Substitutions in a minibinder against ADP-ribosylation factor

A histidine on a helix of the target, ADP-ribosylation factor, lies where both helices of a 64-residue minibinder meet its surface. From there the site extends across a largely nonpolar loop to neighbouring strands. All structures and binding effects described here are computed, and it would take experiments to confirm them.

Target sequence: MGLTISKLLSGLFGKREMRILMVGLDAAGKTTILYKLKLGEIVTTIPTIGFNVETVEYKNINFTVWDVGGQDTIRPLWRHYYQNTQGIIFVIDSNDRDRINEARDELQHMLNEDELRDALLLIFANKQDLPNAMTAAEITDKLGLHSIRQRQWYIQATCATSGDGLYEGLEWLANSIKRNA

Starting binder: QKITRKEYREEFERLFQRLYEVTKQIERAAADGDEELYERKEREARYLVDAMYRATKRLSRSLQ

The predicted pose of the binder on its target:
Amino acid sequence: MGLTISKLLSGLFGKREMRILMVGLDAAGKTTILYKLKLGEIVTTIPTIGFNVETVEYKNINFTVWDVGGQDTIRPLWRHYYQNTQGIIFVIDSNDRDRINEARDELQHMLNEDELRDALLLIFANKQDLPNAMTAAEITDKLGLHSIRQRQWYIQATCATSGDGLYEGLEWLANSIKRNA
Amino acid sequence: QKITRKEYREEFERLFQRLYEVTKQIERAAADGDEELYERKEREARYLVDAMYRATKRLSRSLQ
Repeated sequence: MGLTISKLLSGLFGKREMRILMVGLDAAGKTTILYKLKLGEIVTTIPTIGFNVETVEYKNINFTVWDVGGQDTIRPLWRHYYQNTQGIIFVIDSNDRDRINEARDELQHMLNEDELRDALLLIFANKQDLPNAMTAAEITDKLGLHSIRQRQWYIQATCATSGDGLYEGLEWLANSIKRNA
Repeated sequence: QKITRKEYREEFERLFQRLYEVTKQIERAAADGDEELYERKEREARYLVDAMYRATKRLSRSLQ
């Protein structure tokens, strides 16, 4: 998995720094996904004010991960991480029907940010191995993805613990970044 | 330019605490219409973010 993912990303190597954001509500599986990419050591920060960020640096590509939601006082800090962002991976807990509308609202707020207007959107519908998980089609509807205009997006069913779906999602993202270069 | 996890944590916390304060100053400047202060604090925020990014890269290299 990691060796294959690293080969996939090789088409993006260059001198210019690139950031890929991976965000979603707490417990959606973001850290597990980051480990499964096998791209390097995860660096975790735990600032006193409660904005925890995980980072993996792989060549010129920086994966930056945090939880959306939470205190309004930390939200203004998010925009400082939007520079040089070519892709947003939004991770959904497919088994969490109680919070899907909260996830939709957070996604919509992020997509309205001017600094992210050119970023591609990849949705990981994670935890698809669970028997009552929402389908990718259900999540597409509940997130309102068909209403998105002037932004390329893709949804991929994943199981982070097995790694299923991660290559396919990142393949779309890498190819789309490369095509737009 | 090696850095330990302890040194990284301390530097990152210091920079992040300053970024938090600068972000509040940006919000106040915007609310007050103080364009000069707003621009100055925006530049400071960018510098802090770049410094945090560089510290993180240094740690990543040190863990290799």

The histidine is target His80. Each variant makes one substitution in the parent, the best design up to that point, and is compared with it.

I26S replaces an isoleucine on the binder's first helix that only grazes target Arg79 and His80. My read on I26S is a large gain in predicted affinity, and the variant becomes the parent. Ser26 just brushes Arg79, but on the second helix, binder Val49 and Tyr53 now rest against target Tyr81 and binder Asp50 forms a salt bridge with target Arg19. Binder Tyr8 loses target Thr45. Since the serine itself touches so little, removing a bulky, branched side chain probably lets the second helix settle closer.

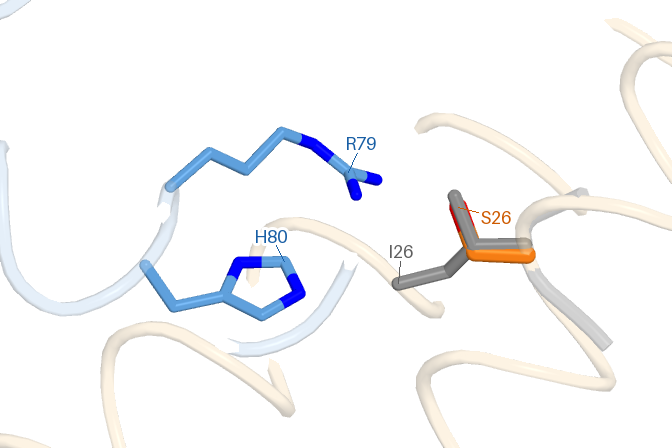
I26S near target Arg79 and His80, with the old side chain in gray, the new one in orange and target residues in blue. Dashes in these pictures mark polar contacts in a single prediction; the text follows the consensus of the predictions, so the two can differ.

A45L enlarges an alanine on the binder's second helix that sits against target His80. Should A45L be made, recognition of the target is predicted to deteriorate sharply, so the parent stays. Leu45 still meets His80, but binder Thr23 and Glu27 come away from target Pro76, and binder Val49 from target Tyr81. The space seems too tight for leucine, which may prop the surfaces apart.

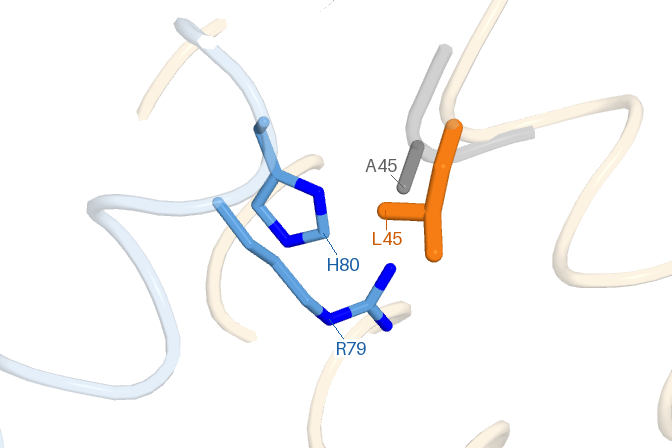
A45L beside target Arg79 and His80.

F16Y adds a hydroxyl to a first-helix phenylalanine nestled among target Pro47, Ile49, Phe51 and Leu77. Computed for F16Y: weaker binding to the target. Tyr16 hydrogen bonds to the backbone of Phe51 and trades Ile49 for target Gly50, while binder Lys57 loses its salt bridge to target Glu17. Burying a hydroxyl means stripping it of water, and in this nonpolar patch the new bond probably fails to repay that cost. Phe16 is kept.

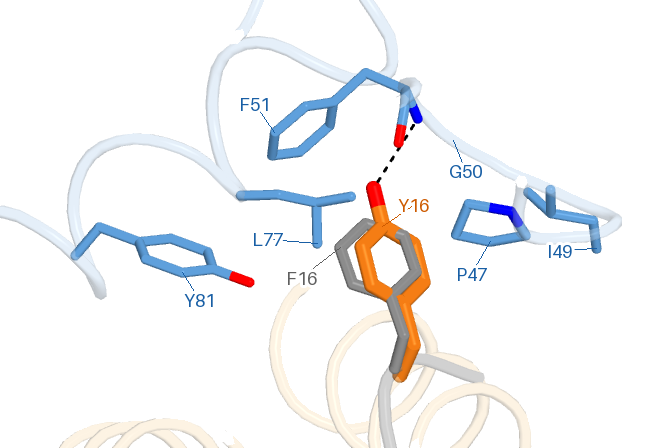
F16Y among target Pro47, Ile49, Gly50, Phe51, Leu77 and Tyr81.

R46Q puts a shorter, neutral side chain in place of a second-helix arginine that leans on target Gln83. With R46Q in place, the binder is expected to bind better, and the substitution is carried forward. Gln46 keeps the Gln83 contact and adds a hydrogen bond to the backbone of target His80. The first helix also gains contact with target Thr45, Pro47 and Thr48, although binder Lys57 parts from target Glu17. The amide appears to have a suitable reach for the backbone, and that bond may steady the wider interface.

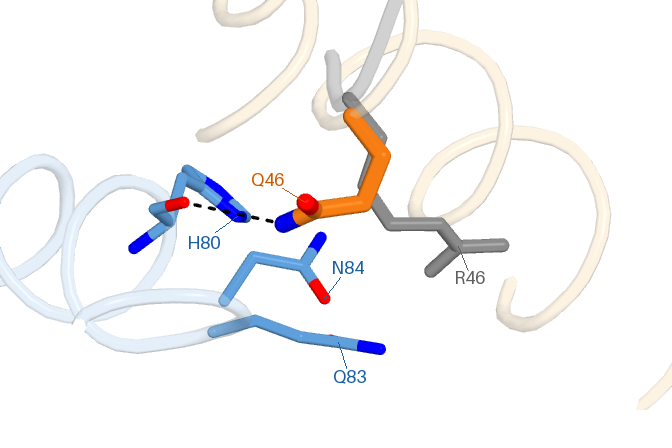
R46Q with target His80, Gln83 and Asn84.

E13D shortens a first-helix glutamate that lies against target Pro47 and Thr48 and hydrogen bonds to both the backbone and side chain of Thr48. The entry for E13D is essentially no predicted change from the parent, which stays. Asp13 preserves those hydrogen bonds and the Pro47 contact, though it no longer packs against Thr48 and binder Tyr8 slips off target Thr45. A carboxylate of either length seems able to serve this loop.

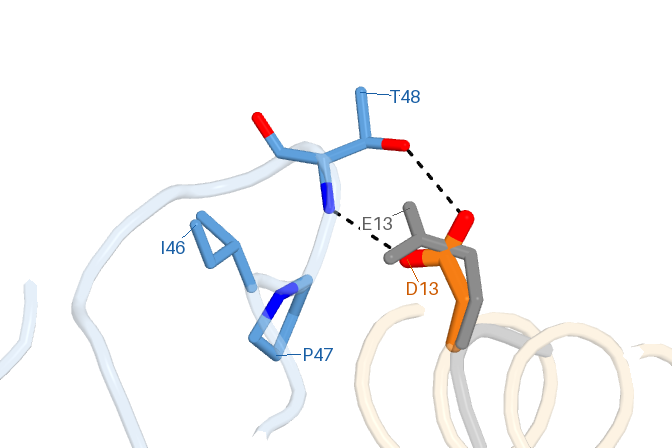
E13D next to target Ile46, Pro47 and Thr48.

E27F places an aromatic ring on the first helix where a glutamate touches target Pro76. I read E27F as a loss in predicted affinity, and Glu27 stays. Phe27 touches the same proline and finds no new partner, while binder Thr23 loses packing with target His80 and binder Tyr8 with target Thr45. Aromatic rings often stack well on proline, but here the added bulk may disturb the neighbouring fit.

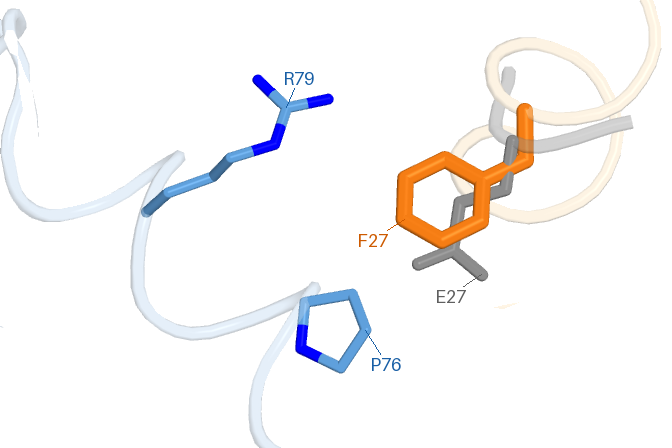
E27F near target Pro76 and Arg79.

L63N changes a leucine at the end of the second helix that rests on target Glu41. Should L63N be made, modelled recognition of the target continues much as before. Asn63 hydrogen bonds to Glu41 in place of the packing contact. Near a chain end, where water probably competes for polar groups, the exchange may be about even. The parent keeps Leu63.

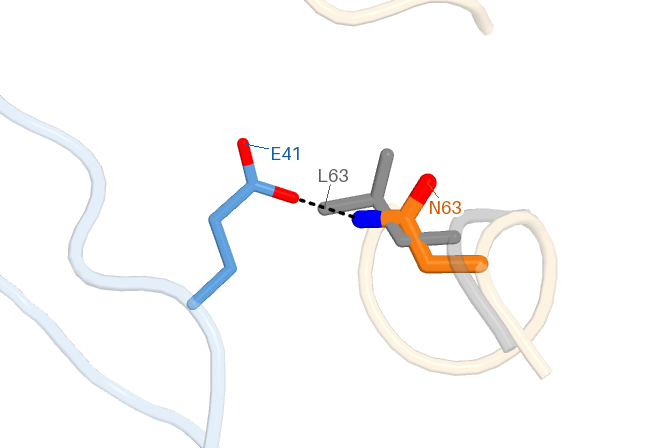
L63N beside target Glu41.

Y8Q removes a first-helix ring that lies across the target's strand residues Val43 and Thr45. The computed result for Y8Q is weaker binding, so Tyr8 is retained. Gln8 has no lasting contact with the target, and nearby binder residues shift. Phe12 and Glu13 leave target Pro47 for Val43 and Ile46 respectively, and Glu13 loses its bond to the backbone of target Thr48. The broad ring probably helps hold this helix in register along the strand.

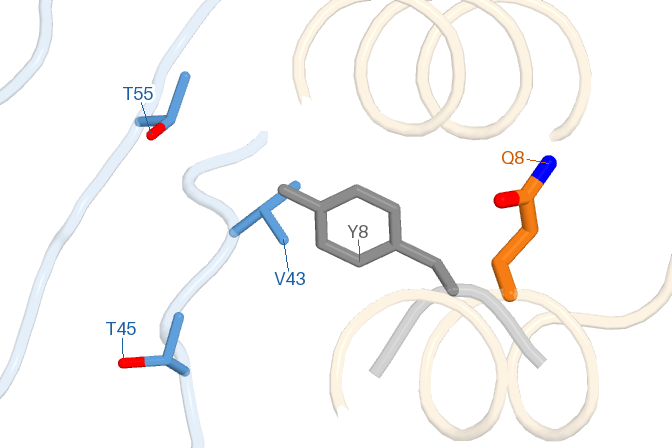
Y8Q with target Val43, Thr45 and Thr55.

F12Q, one turn along the same helix, replaces a phenylalanine touching target Thr45 and Pro47. With F12Q in place, the binder is expected to bind about as well as the parent, which stays. Gln12 only skims Thr45, and binder Tyr8 and Glu13 also lose some packing. The thinner contacts do not explain the level outcome, but the ring appears dispensable in this setting.

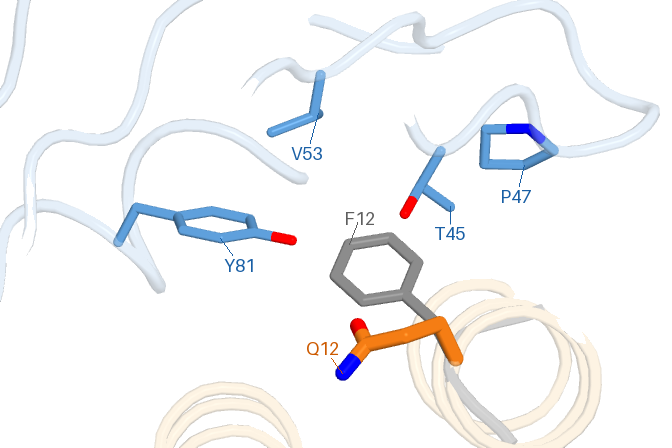
F12Q among target Thr45, Pro47, Val53 and Tyr81.

M52Q swaps a second-helix methionine, in marginal contact with target Tyr81, for a polar residue of similar length. The entry for M52Q is a predicted improvement, making this variant the parent. Gln52 both lies against Tyr81 and hydrogen bonds to it. Binder Leu19 also reaches Tyr81, binder Arg9 meets target Val43, and binder Tyr8 bonds to target Thr55, while some packing at target Thr45 and Pro47 is lost. The likely reason is that an amide partners the tyrosine hydroxyl better than a thioether does. Binder Glu42 also moves away from the like charge of target Glu115, which may help.

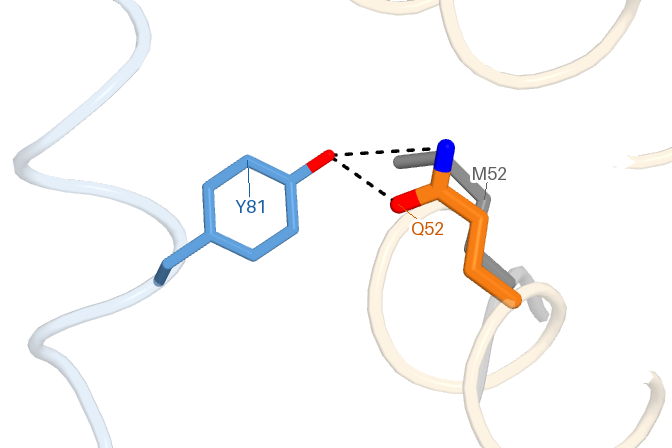
M52Q beside target Tyr81.

L59A trims a leucine late in the second helix that contacts target Val43. My read on L59A is lower predicted affinity, and Leu59 stays. Ala59 makes no stable contact with the target. Binder Arg9 also loses Val43, and binder Glu13 and Phe16 lose target Pro47. Leucine probably supplies the nonpolar reach needed to cover the valine and support the first helix beside it.

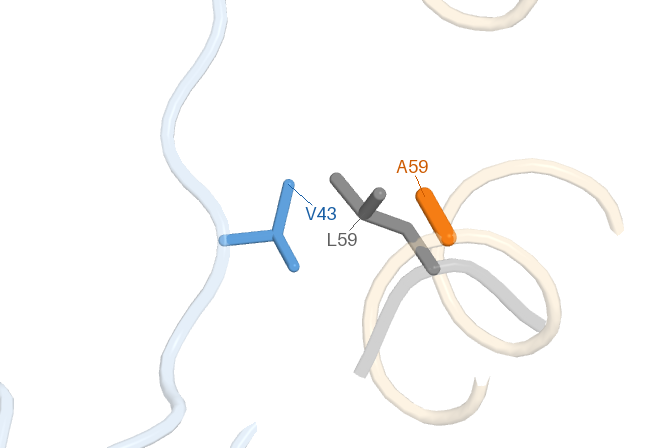
L59A next to target Val43.

T23W puts the largest side chain at a first-helix threonine that fits against target Pro76 and Leu77 and hydrogen bonds to His80. Should T23W be made, recognition of the target is predicted to deteriorate. Trp23 touches target Thr73, Ile74 and Leu77, giving up Pro76 and the histidine bond. Further along, binder Glu13 moves its backbone hydrogen bond from target Thr48 to Ile46, and binder Tyr8 loses its bond to target Thr55. The indole seems to displace the helix while removing a well-placed hydroxyl, and the parent keeps Thr23.

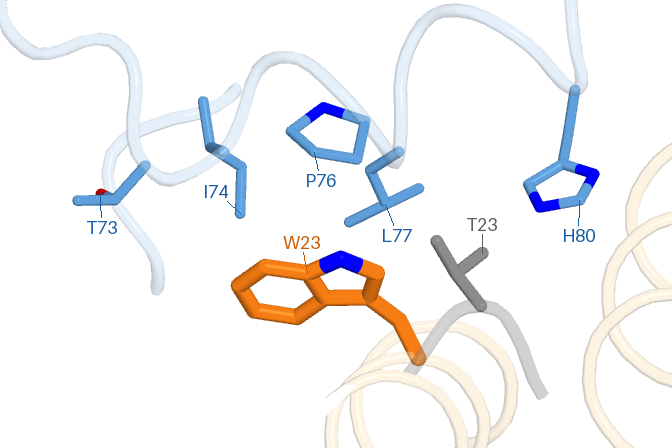
T23W among target Thr73, Ile74, Pro76, Leu77 and His80.

S60K lengthens a second-helix serine that sits against target Glu57 and hydrogen bonds to its backbone and side chain. Computed for S60K: weaker binding, leaving Ser60 in place. Lys60 makes only glancing contact with target Gly40, Glu57 and Tyr58. Hydrogen bonds from binder Tyr8 to target Thr55 and from binder Lys57 to target Asn60 also disappear. Although its charge complements the glutamate, lysine is probably too long for a spot suited to a short hydroxyl.

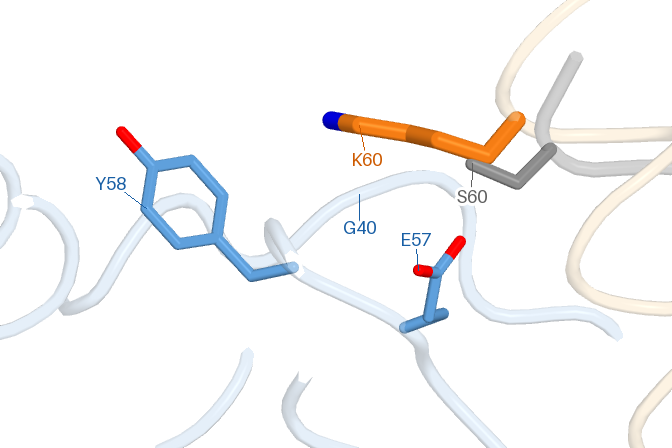
S60K with target Gly40, Glu57 and Tyr58.

R9I replaces a first-helix arginine that lies along target Val43 and hydrogen bonds to the backbone of target Thr44. With R9I in place, predicted binding is about the same, and the parent stands. Ile9 keeps the valine contact without the backbone bond, while binder Gln17 takes over from Glu13 in bonding to the side chain of target Thr48. Nonpolar contact with Val43 may be enough at this position.

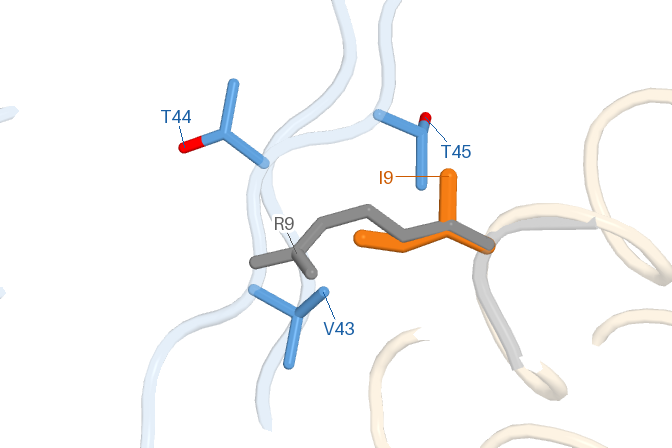
R9I near target Val43, Thr44 and Thr45.

A45E returns to the binder alanine facing target His80, this time with an acidic side chain. The entry for A45E is a predicted regression from the parent, so Ala45 stays. Glu45 touches His80 and forms a salt bridge with target Arg79, and binder Lys57 regains target Glu17. However, binder Thr23 loses target Pro76, binder Arg9 loses target Val43, and binder Tyr53 loses its hydrogen bond to target Thr64. Leucine also separates Thr23 from Pro76, which suggests a size limit that favorable charge pairing cannot overcome.

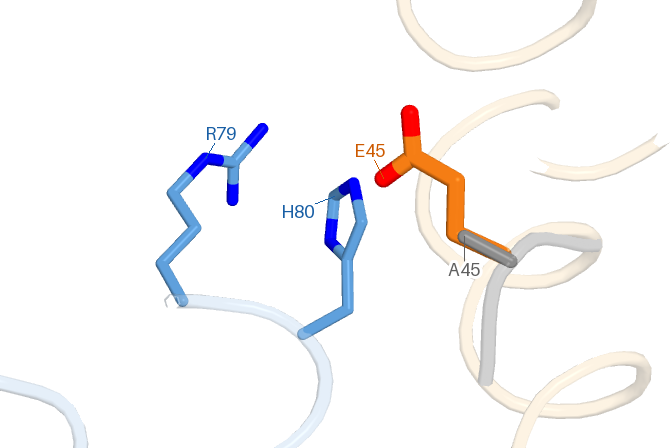
A45E beside target Arg79 and His80.

L19S shrinks a first-helix leucine in contact with target His80 and Tyr81. I read L19S as making no real difference to predicted affinity, and Leu19 is kept. Ser19 merely brushes target Leu77. Binder Tyr20 leaves Leu77 and hydrogen bonds to target Thr73, while binder Glu13 shifts toward target Ile46 and bonds to its backbone. These rearrangements may offset the lost packing.

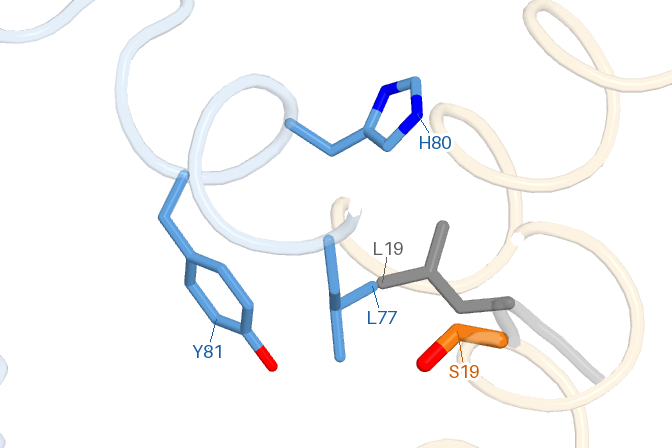
L19S with target Leu77, His80 and Tyr81.

R9K keeps the positive charge of the binder arginine that contacts target Val43 and the backbone of Thr44. Should R9K be made, recognition of the target is expected to continue essentially unaltered, so Arg9 remains. Lys9 rests on Val43 without the backbone bond. Arginine, isoleucine and lysine all offer a hydrocarbon surface to the valine, suggesting that neither the charge nor that bond matters much.

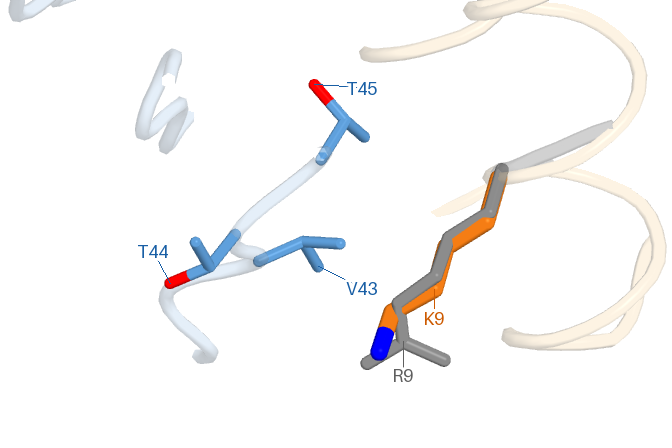
R9K near target Val43, Thr44 and Thr45.

The best design of the series carries I26S, R46Q and M52Q. It is predicted to bind far better than the starting binder, and its interface is modelled with confidence.

Final binder: QKITRKEYREEFERLFQRLYEVTKQSERAAADGDEELYERKEREAQYLVDAQYRATKRLSRSLQ

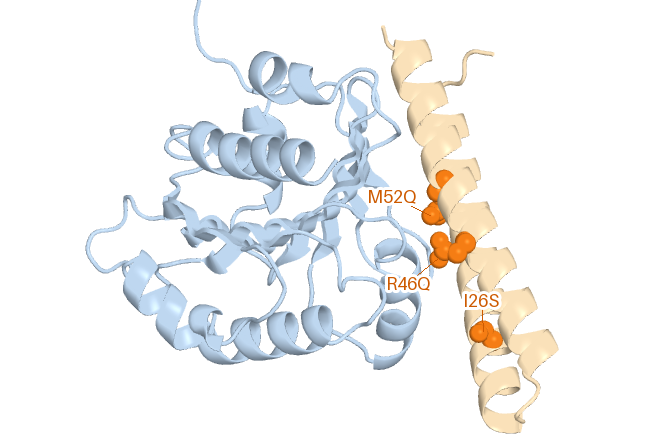
The whole final complex, with the target in pale blue, the binder in pale orange and the side chains that differ from the start as orange spheres.

Around target Pro76, Arg79, His80 and Tyr81, the predictions favor a close approach with small or well-placed polar side chains. On the binder, that means serine at 26, alanine at 45 and threonine at 23, with glutamines at 46 and 52 to hydrogen bond to the His80 backbone and to Tyr81. Over the target's loop and strands, they favor binder Phe16 in the nonpolar patch around Phe51, binder Tyr8 and Leu59 against Val43, and binder Ser60 bonded to Glu57. Either acidic residue at binder position 13 serves target Thr48, and positions 9, 12, 19 and 63 tolerate the substitutions tried singly.

The predictions disfavor added bulk at binder positions 23, 27, 45 and 60, even when it brings a complementary charge. They also count against a hydroxyl on the ring at 16, and against giving up the large side chains at 8 and 59 that cover target Val43.